# Reading a thioesterase surface through binder substitutions

The target is an acyl-CoA thioesterase from Nitriliruptor sp.; the sequence used may be one domain of it. Enzymes of this family split acyl-CoA into a free acid and coenzyme A. The binder is a minibinder, a single small protein chain.

Target sequence: MPTTLRVRFHELDPYGHVNHAVYLTYLEVARIDHLAARGIDLLELAGRTGAQLVVAGIEVDELAAAVAGDELTVTCTLQERRRASARFVQEIHREASVLVRARVRTAMIDPAGRAVALPEELVTAMEGPVAR

Starting design: SVDVPGRVTDAASARRLHRRFVRRVAREDGPASPLADIAEALLERELARARASPGIRAVEIRLVPLGPRRLVFSSRFLSADDLH

The two are predicted to dock like this:
């Protein structure tokens, strides 16, 4: 399920385009929404397990700039799941145009900073349908 | 394209890595690269996450510019044990 949001004025750089760092936030919100739609609250999971889902790698292509007032759709698709990590393909769209394309590898990290297996409930959510 | 690796322990080391990346991208693509801002944001986020994680001493970072609009970033948290 894609996330829809509107570019706000305070998110602009001096040239009137979206500050490039803000794209990272848009991508993050869409991953959070993807999991929430499938029944996983990442904050609750972290509190209960002591482990956090973090970004371990990201490839970002900025194909075009967004401007104030743009209504954007941010997609999130699971591309690959490994025992301790998962890769998402994400795009930021303005209507039919792709503005940003990203590939995001997330990993589950324990309090000691070591990668651990993704909890079974998280794996089920990542690979499952949207909760009704 | 040659990566720009570094180990980030604090804001100063993050700024030094960012300056190295900016200089590299400026040589290849000119001084006004969108990748510089994205790299800065990624470094700030990773440092903040490392500081919020008990037992983490540093973050091993790789930044790879693959043309004027494409950035590859990876990070790995390092504990005190990882540094010995």
């Amino acid at each position: 399920m894609p996330t829809t949001l509107r570019v706000r004025f305070h998110e602009l750089d001096p040239y009137g385009h979206v500050n490039h760092a803000v794209y990272l936030t848009y991508l993050e919100v869409a991953r959070i929404d993807h999991l929430a739609a499938r029944g996983i609250d990442l904050l609750e999971l972290a509190g209960r397990t002591g482990a956090q889902l973090v970004v371990a790698g990201i490839e970002v292509d900025e194909l075009a700039a967004a401007v104030a007032g743009d209504e954007l759709t941010v997609t999130c698709t699971l591309q690959e799941r490994r025992r301790a990590s998962a890769r998402f393909v994400q795009e930021i769209h303005r209507e039919a145009s792709v503005l940003v394309r990203a590939r995001v590898r997330t990993a589950m990290i324990d309090p000691a900073g070591r990668a651990v297996a993704l909890p079974e409930e998280l794996v089920t959510a990542m690979e499952g349908p949207v909760a009704r | 394209s040659v990566d720009v690796p570094g180990r980030v322990t604090d804001a100063a080391s993050a700024r030094r890595l960012h300056r190295r990346f900016v200089r590299r991208v400026a040589r290849e693509d000119g001084p006004a690269s969108p990748l510089a801002d994205i790299a800065e944001a990624l470094l700030e986020r990773e440092l903040a996450r490392a500081r919020a994680s008990p037992g983490i001493r540093a973050v091993e970072i790789r930044l790879v510019p693959l043309g004027p609009r494409r950035l590859v970033f990876s990070s790995r948290f390092l504990s005190a044990d990882d540094l010995h």

The target's site combines a helix, bearing His20, Ala21, Leu24 and Glu28, with strand residues Gln52 to Glu62 and Ile109. A loop from Pro111 to Arg114 borders it. Nonpolar side chains such as Leu24, Val54 and Ile58 lie close to acidic ones: Glu28, Glu59, Asp61 and Glu62. The binder meets this surface with its helix 2, its strand 3 and nearby loops.

Structures and outcomes here are all computed; none has been measured. Whether any of these designs really binds is unknown. Each mutant below is compared with the running best, which is at first the starting design.

## I56R/R69V/S74Y

Binder residues 56 and 69 are in loops, and 74 is in strand 3. What happens when Ile56 becomes arginine, Arg69 valine and Ser74 tyrosine?

Result: The mutant underperforms the running best by a wide margin in silico, so the starting design stays. There, Ile56 rests against target Gly113, Arg69 pairs backbone to backbone with target Glu62 and also touches it, and Ser74 only grazes target Ala56 and Gly57. The mutant has no reliably modelled placement, so its new contacts cannot be read. One plausible factor is that valine removes a positive charge beside acidic Glu62, but the three substitutions are not separated.

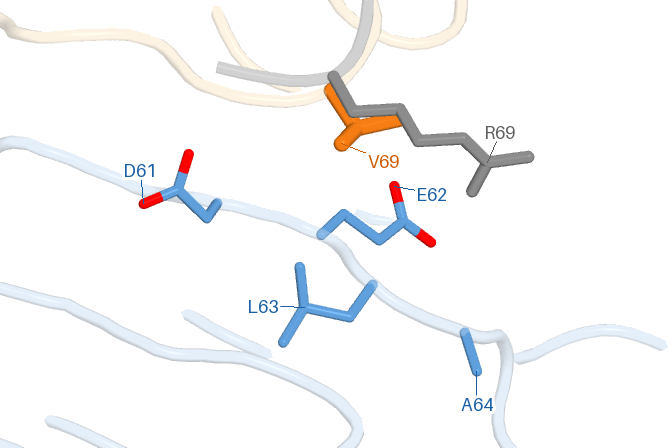
Close-up of R69V laid onto the earlier design's pose, with the old side chain gray, the new one orange and target residues Asp61, Glu62, Leu63 and Ala64 blue. These views use one predicted model apiece and draw its polar contacts as dashes; a bond that most other predictions lack is treated as absent in the text.

## L42K/R49A

Both positions lie on the binder's helix 2. Can Leu42 become lysine while Arg49 is cut back to alanine?

Result: The pair is predicted to be strongly deleterious, and the running best is kept. Leu42 sits against target Leu24 and Ile58, while Arg49 has only slight contact with target Val54 and Val55. Again the model gives no trustworthy placement for the mutant. Lysine's charge probably suits the nonpolar Leu24 and Ile58 poorly, though R49A may contribute.

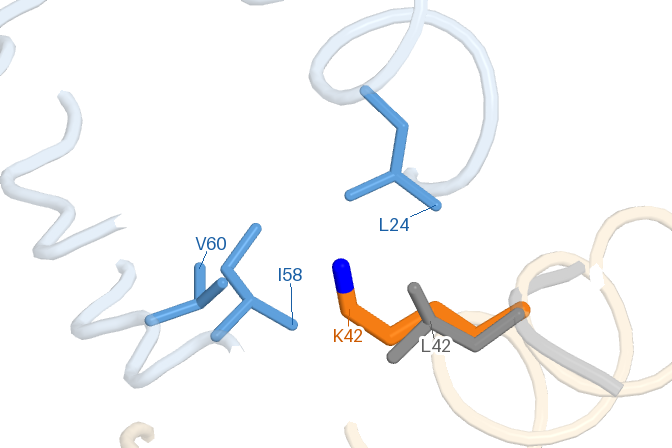
Close-up of L42K laid onto the earlier design's pose, with target residues Leu24, Ile58 and Val60.

## V72M/D81Y

Val72 is in strand 3 and Asp81 in a loop near the binder's C-terminus. How does the design respond to methionine at 72 and tyrosine at 81?

Result: This mutant underperforms the running best in silico and is set aside. Val72 had rested on target Glu59; Met72 makes only light contact with Ile58 and Glu59. Asp81 had formed a salt bridge with target Arg114, which Tyr81 merely brushes. Binder residues Leu66 and Arg70 gain contact with Glu59. Uncharged tyrosine cannot replace the lost salt bridge, a likely but unproven part of the cost.

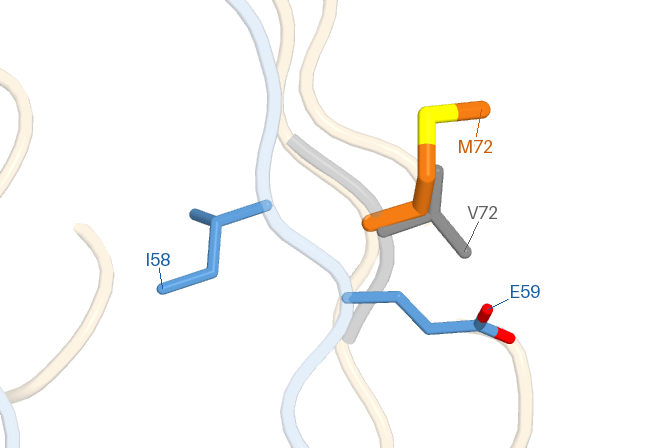
Close-up of V72M, with target residues Ile58 and Glu59.

## L42Y/I56V

Here helix 2 receives a larger aromatic residue at 42, and the loop a slightly smaller nonpolar one at 56. Is either surface forgiving?

Result: The combination is predicted to be deleterious, and the starting design remains the running best. Tyr42 gives up Leu42's contacts with target Leu24 and Ile58 for a faint touch on Val55, and Val56 no longer holds Gly113. Arg69 also loses its backbone pairing and contact with target Glu62, while Arg70 gains contact with Glu59. Tyrosine may be too bulky or polar for leucine's place, but I56V is not ruled out as a cause.

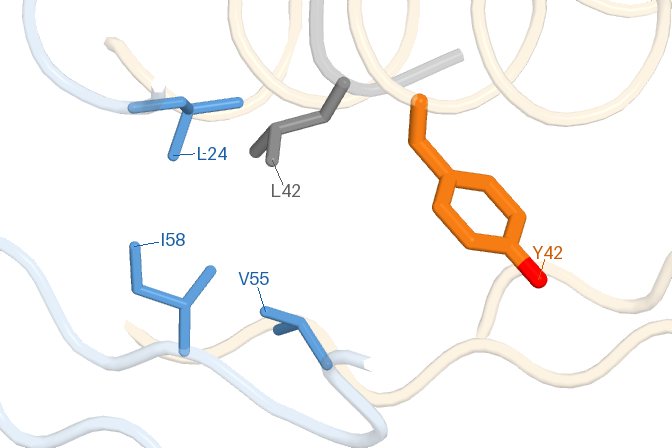
Close-up of L42Y, with target residues Leu24, Val55 and Ile58.

## I38M/S75P

Ile38 is on helix 2 and Ser75 in strand 3. What do a flexible methionine and a rigid proline do there?

Result: The mutant outperforms the running best in silico and replaces it. Ile38 touched target His20 alone; Met38 reaches His20, Leu24 and Val60. Pro75 loses serine's backbone hydrogen bond with target Ala56 but rests against that residue instead. Elsewhere, Arg49 and Ser53 gain hydrogen bonds to target Gln52, and Phe77 gains contact with Ile109. Methionine's longer nonpolar side chain plausibly helps, although the pair cannot be split into separate effects.

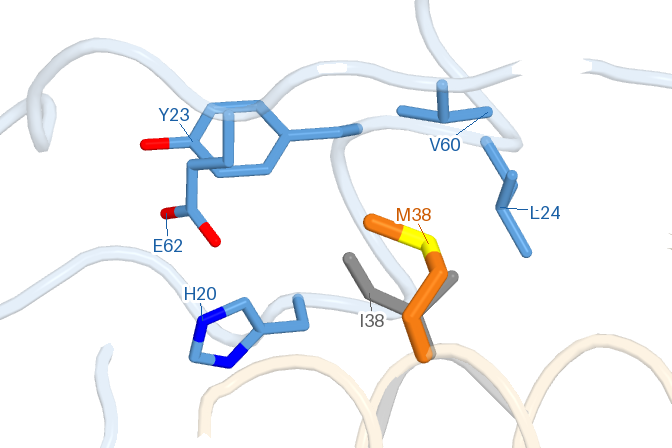
Close-up of I38M, with target residues His20, Tyr23, Leu24, Val60 and Glu62.

## F73E/F77Q

Two strand 3 phenylalanines are exchanged, one for an acid and the other for a polar amide. Does the strand need its aromatic residues?

Result: Predicted performance falls far below the running best, which is unchanged. Phe73 pairs through its backbone with target Ile58 and covers it with its side chain; Phe77 contacts target Ile109 and Gly113. No dependable placement emerges for the mutant. Putting charged and polar groups beside nonpolar Ile58 and Ile109 is a reasonable explanation, with the two effects left unseparated.

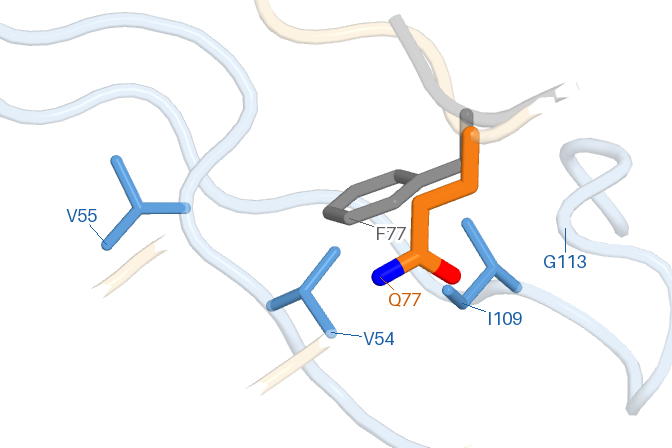
Close-up of F77Q laid onto the earlier design's pose, with target residues Val54, Val55, Ile109 and Gly113.

## D37T/F73M

Asp37 lies on helix 2 and Phe73 in strand 3. Suppose the first becomes threonine and the second methionine: what follows?

Result: The mutant is predicted to be neutral, and its substitutions are not carried forward. Thr37 makes firmer contact with target His20 than Asp37 did. Met73 keeps both the backbone pairing and the side-chain contact with target Ile58, and Arg70 gains contact with Glu59. Methionine, being nonpolar, may stand in for phenylalanine here.

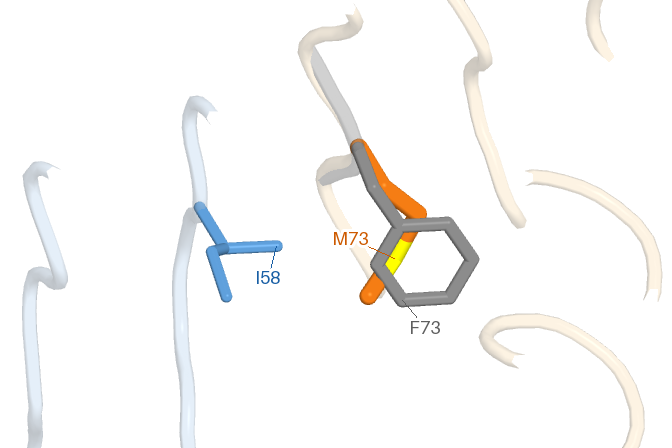
Close-up of F73M, with target residue Ile58.

## R45I/L71F

Arg45 is on helix 2; Leu71 is in strand 3. Can isoleucine and phenylalanine take their places?

Result: In silico, this mutant underperforms by a large margin, leaving the running best in place. Arg45 had contacted target Leu24, hydrogen-bonded to Thr25 and formed a salt bridge with Glu28; Ile45 keeps no lasting contact. Phe71 retains Leu71's backbone bond with target Val60. Isoleucine has no charge to offer Glu28, which may explain much of the loss, but a cost from L71F remains possible.

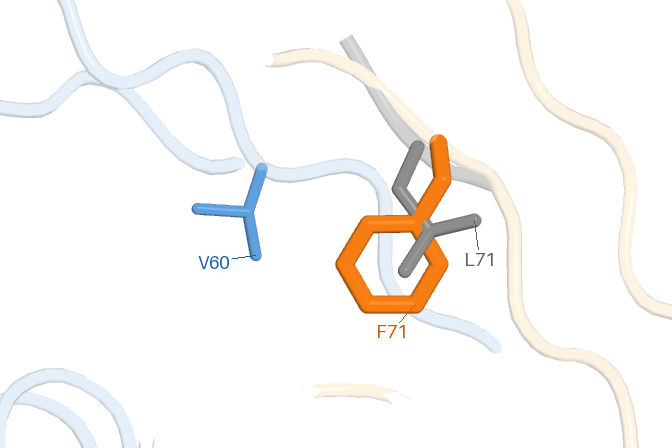
Close-up of L71F, with target residue Val60.

## P34V/R45K/L71F

Now position 45 keeps a positive charge, as lysine. Alongside it, helix residue Pro34 becomes valine and strand residue Leu71 phenylalanine. Is the charge enough?

Result: The triple mutant is predicted to be highly deleterious, and the running best carries on. Lys45 preserves the salt bridge with target Glu28 but loses arginine's contacts with Leu24 and Thr25. Val34 still touches target His20. Phe71 drops its backbone bond with Val60 and only skims Ile58, Glu59 and Val60, while Leu42 loses Ile58 and Arg69 its pairing with Glu62. Positive charge at 45 evidently does not rescue this combination; which substitution does most harm is unresolved.

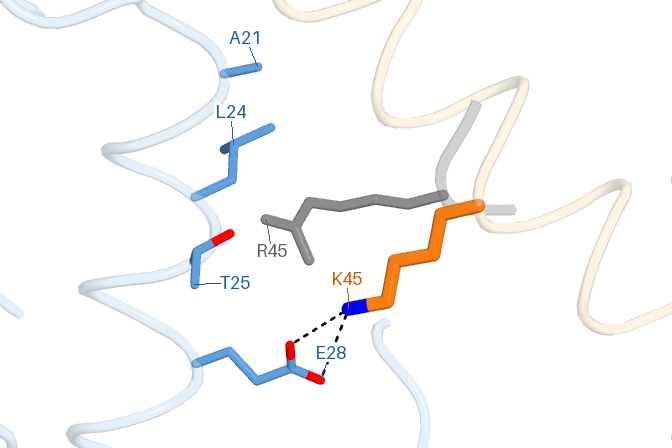
Close-up of R45K, with target residues Ala21, Leu24, Thr25 and Glu28.

## D37H/R45W/G55Y

This mutant places three aromatic side chains: two on helix 2, at 37 and 45, and one in the loop at 55. Do they improve the fit?

Result: They are predicted to be strongly deleterious together, so none is kept. His37 touches target His20 as lightly as Asp37 did. Trp45 contacts target Leu24 and Val55 but forfeits the Thr25 hydrogen bond and Glu28 salt bridge. Tyr55 settles against Pro111. Ala41 gains His20, Arg49 a salt bridge with Glu28 and Ser79 a hydrogen bond to the backbone of Ala112, while Pro34 loses His20 and both Arg49 and Ser53 lose Gln52. Tryptophan cannot supply arginine's charge, yet Arg49 partly covers for it, so the contacts do not fully explain the drop.

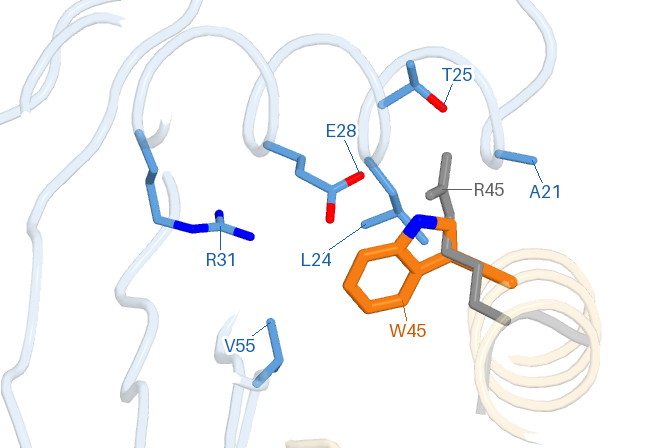
Close-up of R45W, with target residues Ala21, Leu24, Thr25, Glu28, Arg31 and Val55.

## A36L/P75S

Strand residue 75 returns to serine, as in the starting design, while helix residue Ala36 grows to leucine. Does anything change?

Result: The mutant falls well short of the running best in silico and is dropped. Ser75 recovers the backbone hydrogen bond with target Ala56 but loses proline's contact with it. Neither Ala36 nor Leu36 has a lasting target contact. Arg69 gains a salt bridge with Glu62, whereas Arg45 loses its bond to Thr25, Arg49 its bond to Gln52 and Phe77 its contact with Ile109. These shifts do not clearly account for so large a drop, and either substitution could be responsible.

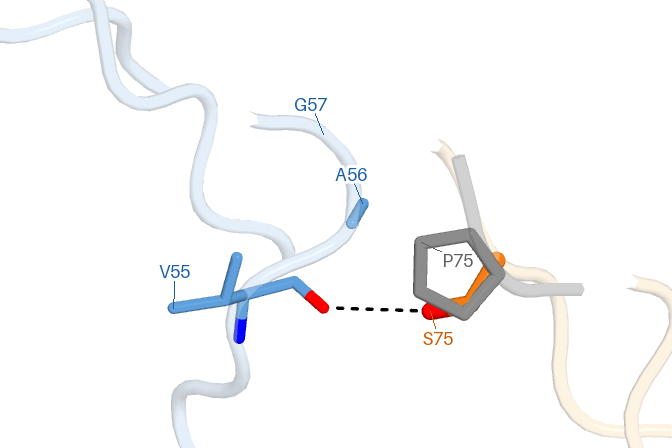
Close-up of P75S, with target residues Val55, Ala56 and Gly57.

## D37E/R45M/F77W

Helix 2 receives a longer acid at 37 and an uncharged methionine at 45; strand 3 receives a larger aromatic residue at 77. What is the net effect?

Result: The triple mutant is predicted to be beneficial and becomes the running best. Glu37 rests on target His20 and hydrogen-bonds to its backbone, despite lying near like-charged Asp13. Met45 loses all of Arg45's contacts. Trp77 extends phenylalanine's contacts with Ile109 and Gly113 to Val54 and Ala56, while Ser53 loses its hydrogen bond to Gln52. Tryptophan's larger aromatic surface probably helps, but the gain belongs to the combination.

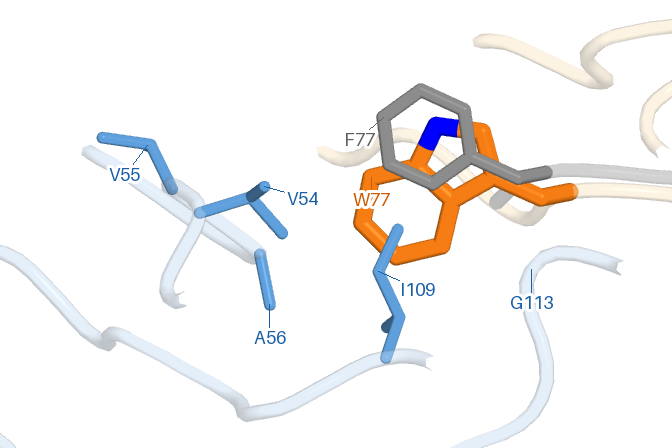
Close-up of F77W, with target residues Val54, Val55, Ala56, Ile109 and Gly113.

## S53G/S74E

Two serines change, loop residue 53 to glycine and strand residue 74 to glutamate. Are these quiet positions?

Result: The mutant underperforms the running best in silico, and both serines stay. Ser53 lightly touched target Gln52 and Pro111; Gly53 keeps only the faint touch on Pro111. Glu74 grazes Ala56 and Gly57, where Ser74 grazed Ala56. Gly55 even gains a backbone bond with Pro111. The contacts offer no clear reason for the decline.

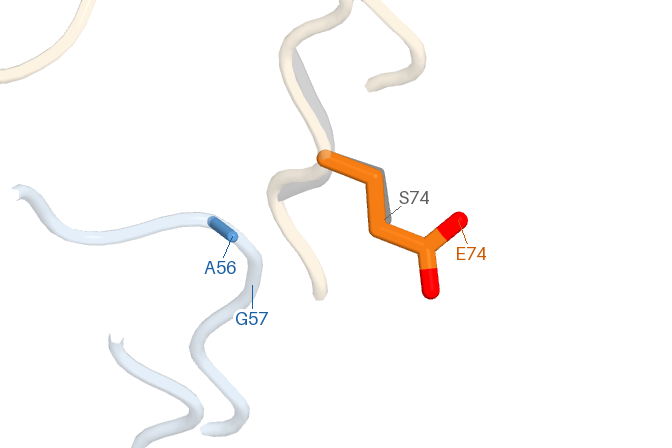
Close-up of S74E, with target residues Ala56 and Gly57.

## I56A

Only loop residue Ile56 changes, trimmed to alanine. How much can one small nonpolar truncation matter?

Result: A great deal, by prediction: the mutant is strongly deleterious, and isoleucine is retained. Ile56 contacts target Ala112 and Gly113, whereas the mutant's placement is too uncertain to interpret. Alanine is still nonpolar but much smaller, so lost bulk is a likely cause.

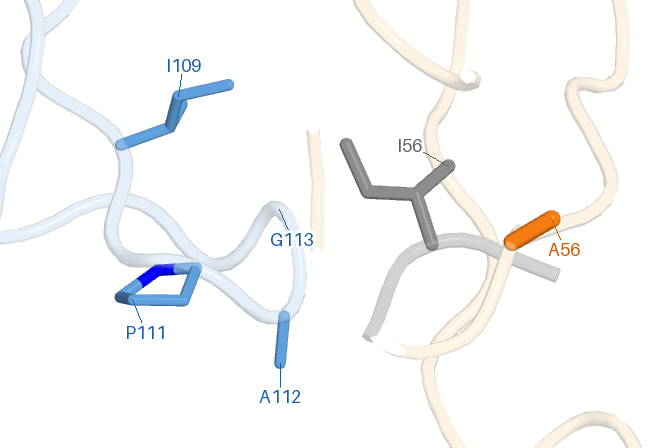
Close-up of I56A laid onto the earlier design's pose, with target residues Ile109, Pro111, Ala112 and Gly113.

## M38W/I56Y/S79Y

Large aromatic residues enter helix 2 at 38 and the loops at 56 and 79. Does the added size pay?

Result: The prediction is neutral, and the running best keeps its original residues. Trp38 touches target His20, Tyr23, Leu24, Val60, Glu62 and Val100, and hydrogen-bonds to Glu62. Tyr56 loses its hold on Ala112 and Gly113. Tyr79 trades serine's hydrogen bond to Arg114 for one to the backbone of Gly113, and rests on both residues. Ala41 gains His20 and Met45 gains Val55, but Pro34 and Glu37 lose bonds or contacts with His20, and Arg49 loses Gln52. New aromatic contacts may simply offset the losses.

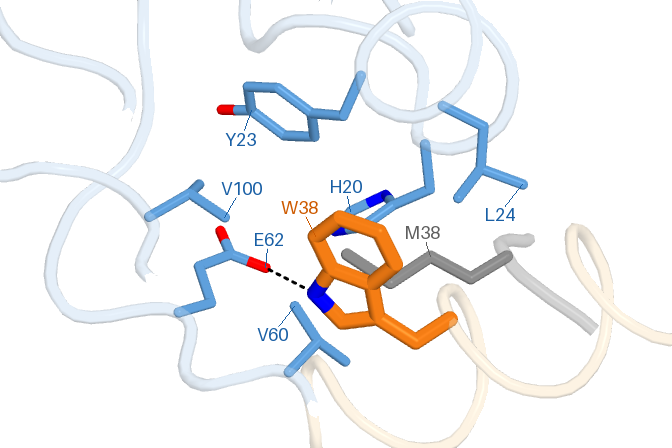
Close-up of M38W, with target residues His20, Tyr23, Leu24, Val60, Glu62 and Val100.

## E46H

Glu46, on helix 2, becomes histidine with no other change. Is this position free to vary?

Result: The single mutant underperforms the running best by a wide margin in silico and is rejected. Glu46 only skims target Val55, and His46 actually gains a hydrogen bond to that residue's backbone. Elsewhere, Arg70 loses its salt bridge with Glu59, and Trp77 its contacts with Val54 and Ala56. Those losses may matter more than the local gain, but why this substitution brings them is unclear.

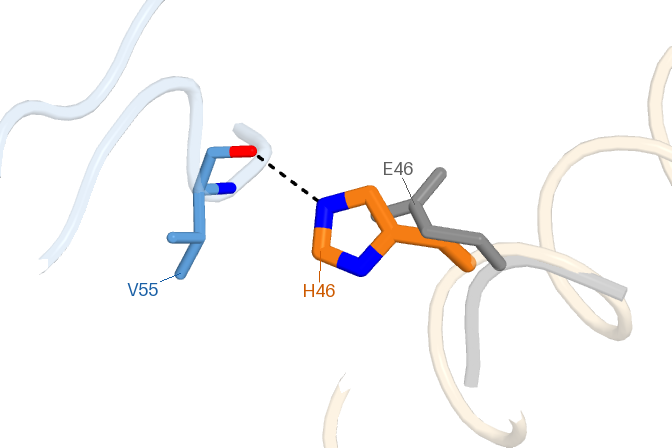
Close-up of E46H, with target residue Val55.

## E46K/I56T/R70Q

Helix residue 46 turns positive, loop residue 56 becomes threonine, and strand residue Arg70 becomes neutral glutamine. What survives?

Result: The triple mutant is predicted to be severely deleterious, and the running best stands. Arg70 forms salt bridges with target Glu59 and Asp61, despite nearby like-charged Arg103. Glu46 has slight contact with Val55, and Ile56 sits on Ala112 and Gly113. The mutant yields no reliable placement. Glutamine cannot form Arg70's salt bridges, a probable contributor among three unseparated changes.

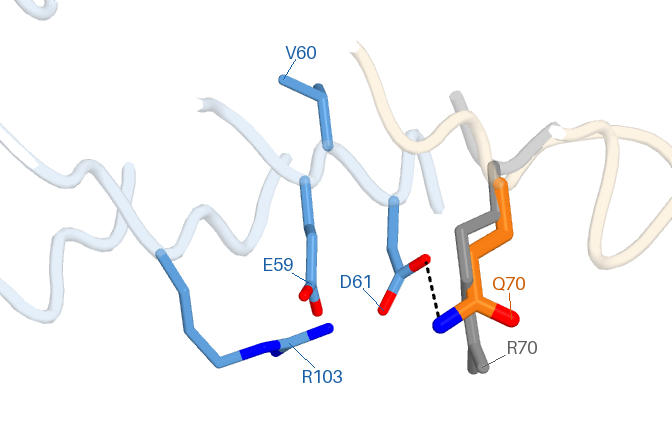
Close-up of R70Q, with target residues Glu59, Val60, Asp61 and Arg103.

## M45R

Met45, on helix 2, returns to the starting design's arginine, while the other substitutions of the running best remain. Does arginine still have a role?

Result: This single mutant outperforms the running best in silico and takes its place. Met45 had no lasting target contact; Arg45 forms a salt bridge with target Glu28. Met38 regains Leu24, while Ala41 loses Ala21. Opposite charges offer a simple explanation for the gain.

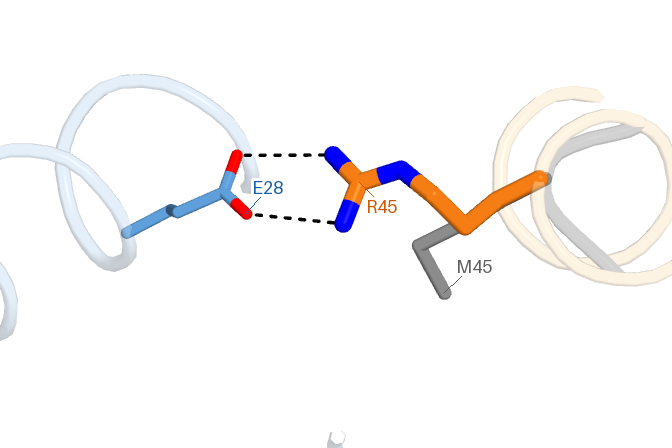
Close-up of M45R, with target residue Glu28.

## The final design

The last mutant is the overall best, predicted to be far better than the starting design. It differs from the start by D37E/I38M/S75P/F77W, and its interface is modelled with confidence.

Final design: SVDVPGRVTDAASARRLHRRFVRRVAREDGPASPLAEMAEALLERELARARASPGIRAVEIRLVPLGPRRLVFSPRWLSADDLH

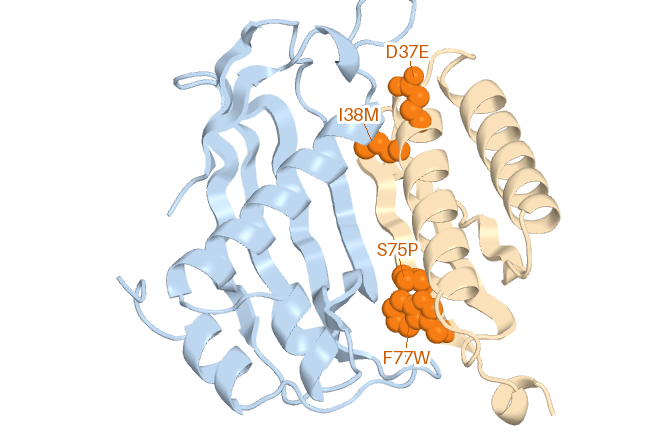
The whole final complex, with the target pale blue, the binder pale orange and the side chains that differ from the start shown as orange spheres.

## What this target wants from a binder

On helix 2, the predictions favor nonpolar side chains facing target His20, Leu24 and Ile58: methionine at 38 and leucine at 42. Tryptophan at 38 is tolerated in one combination, while lysine and tyrosine at 42 appear only in losing ones. Arginine at 45 suits Glu28, and its advantage over methionine is isolated in the final background. Glutamate at 37 can engage His20, though its benefit was seen only in company. Glu46 deserves caution: histidine there is costly on its own, for reasons the contacts do not settle.

On strand 3, the predictions favor arginine at 70 facing Glu59 and Asp61, a nonpolar residue at 73 over Ile58, and a broad aromatic one at 77 near Val54 and Ile109. Proline at 75 appears in the best design, but its own share is unproven. In the loops, isoleucine at 56 is clearly preferred to alanine, though tyrosine is tolerated alongside other changes. Asp81 offers a matching charge to Arg114.

The predictions advise against placing charged or polar groups over the nonpolar patches, removing positive charge opposite the target's acids, and judging a position unimportant because its contacts look slight.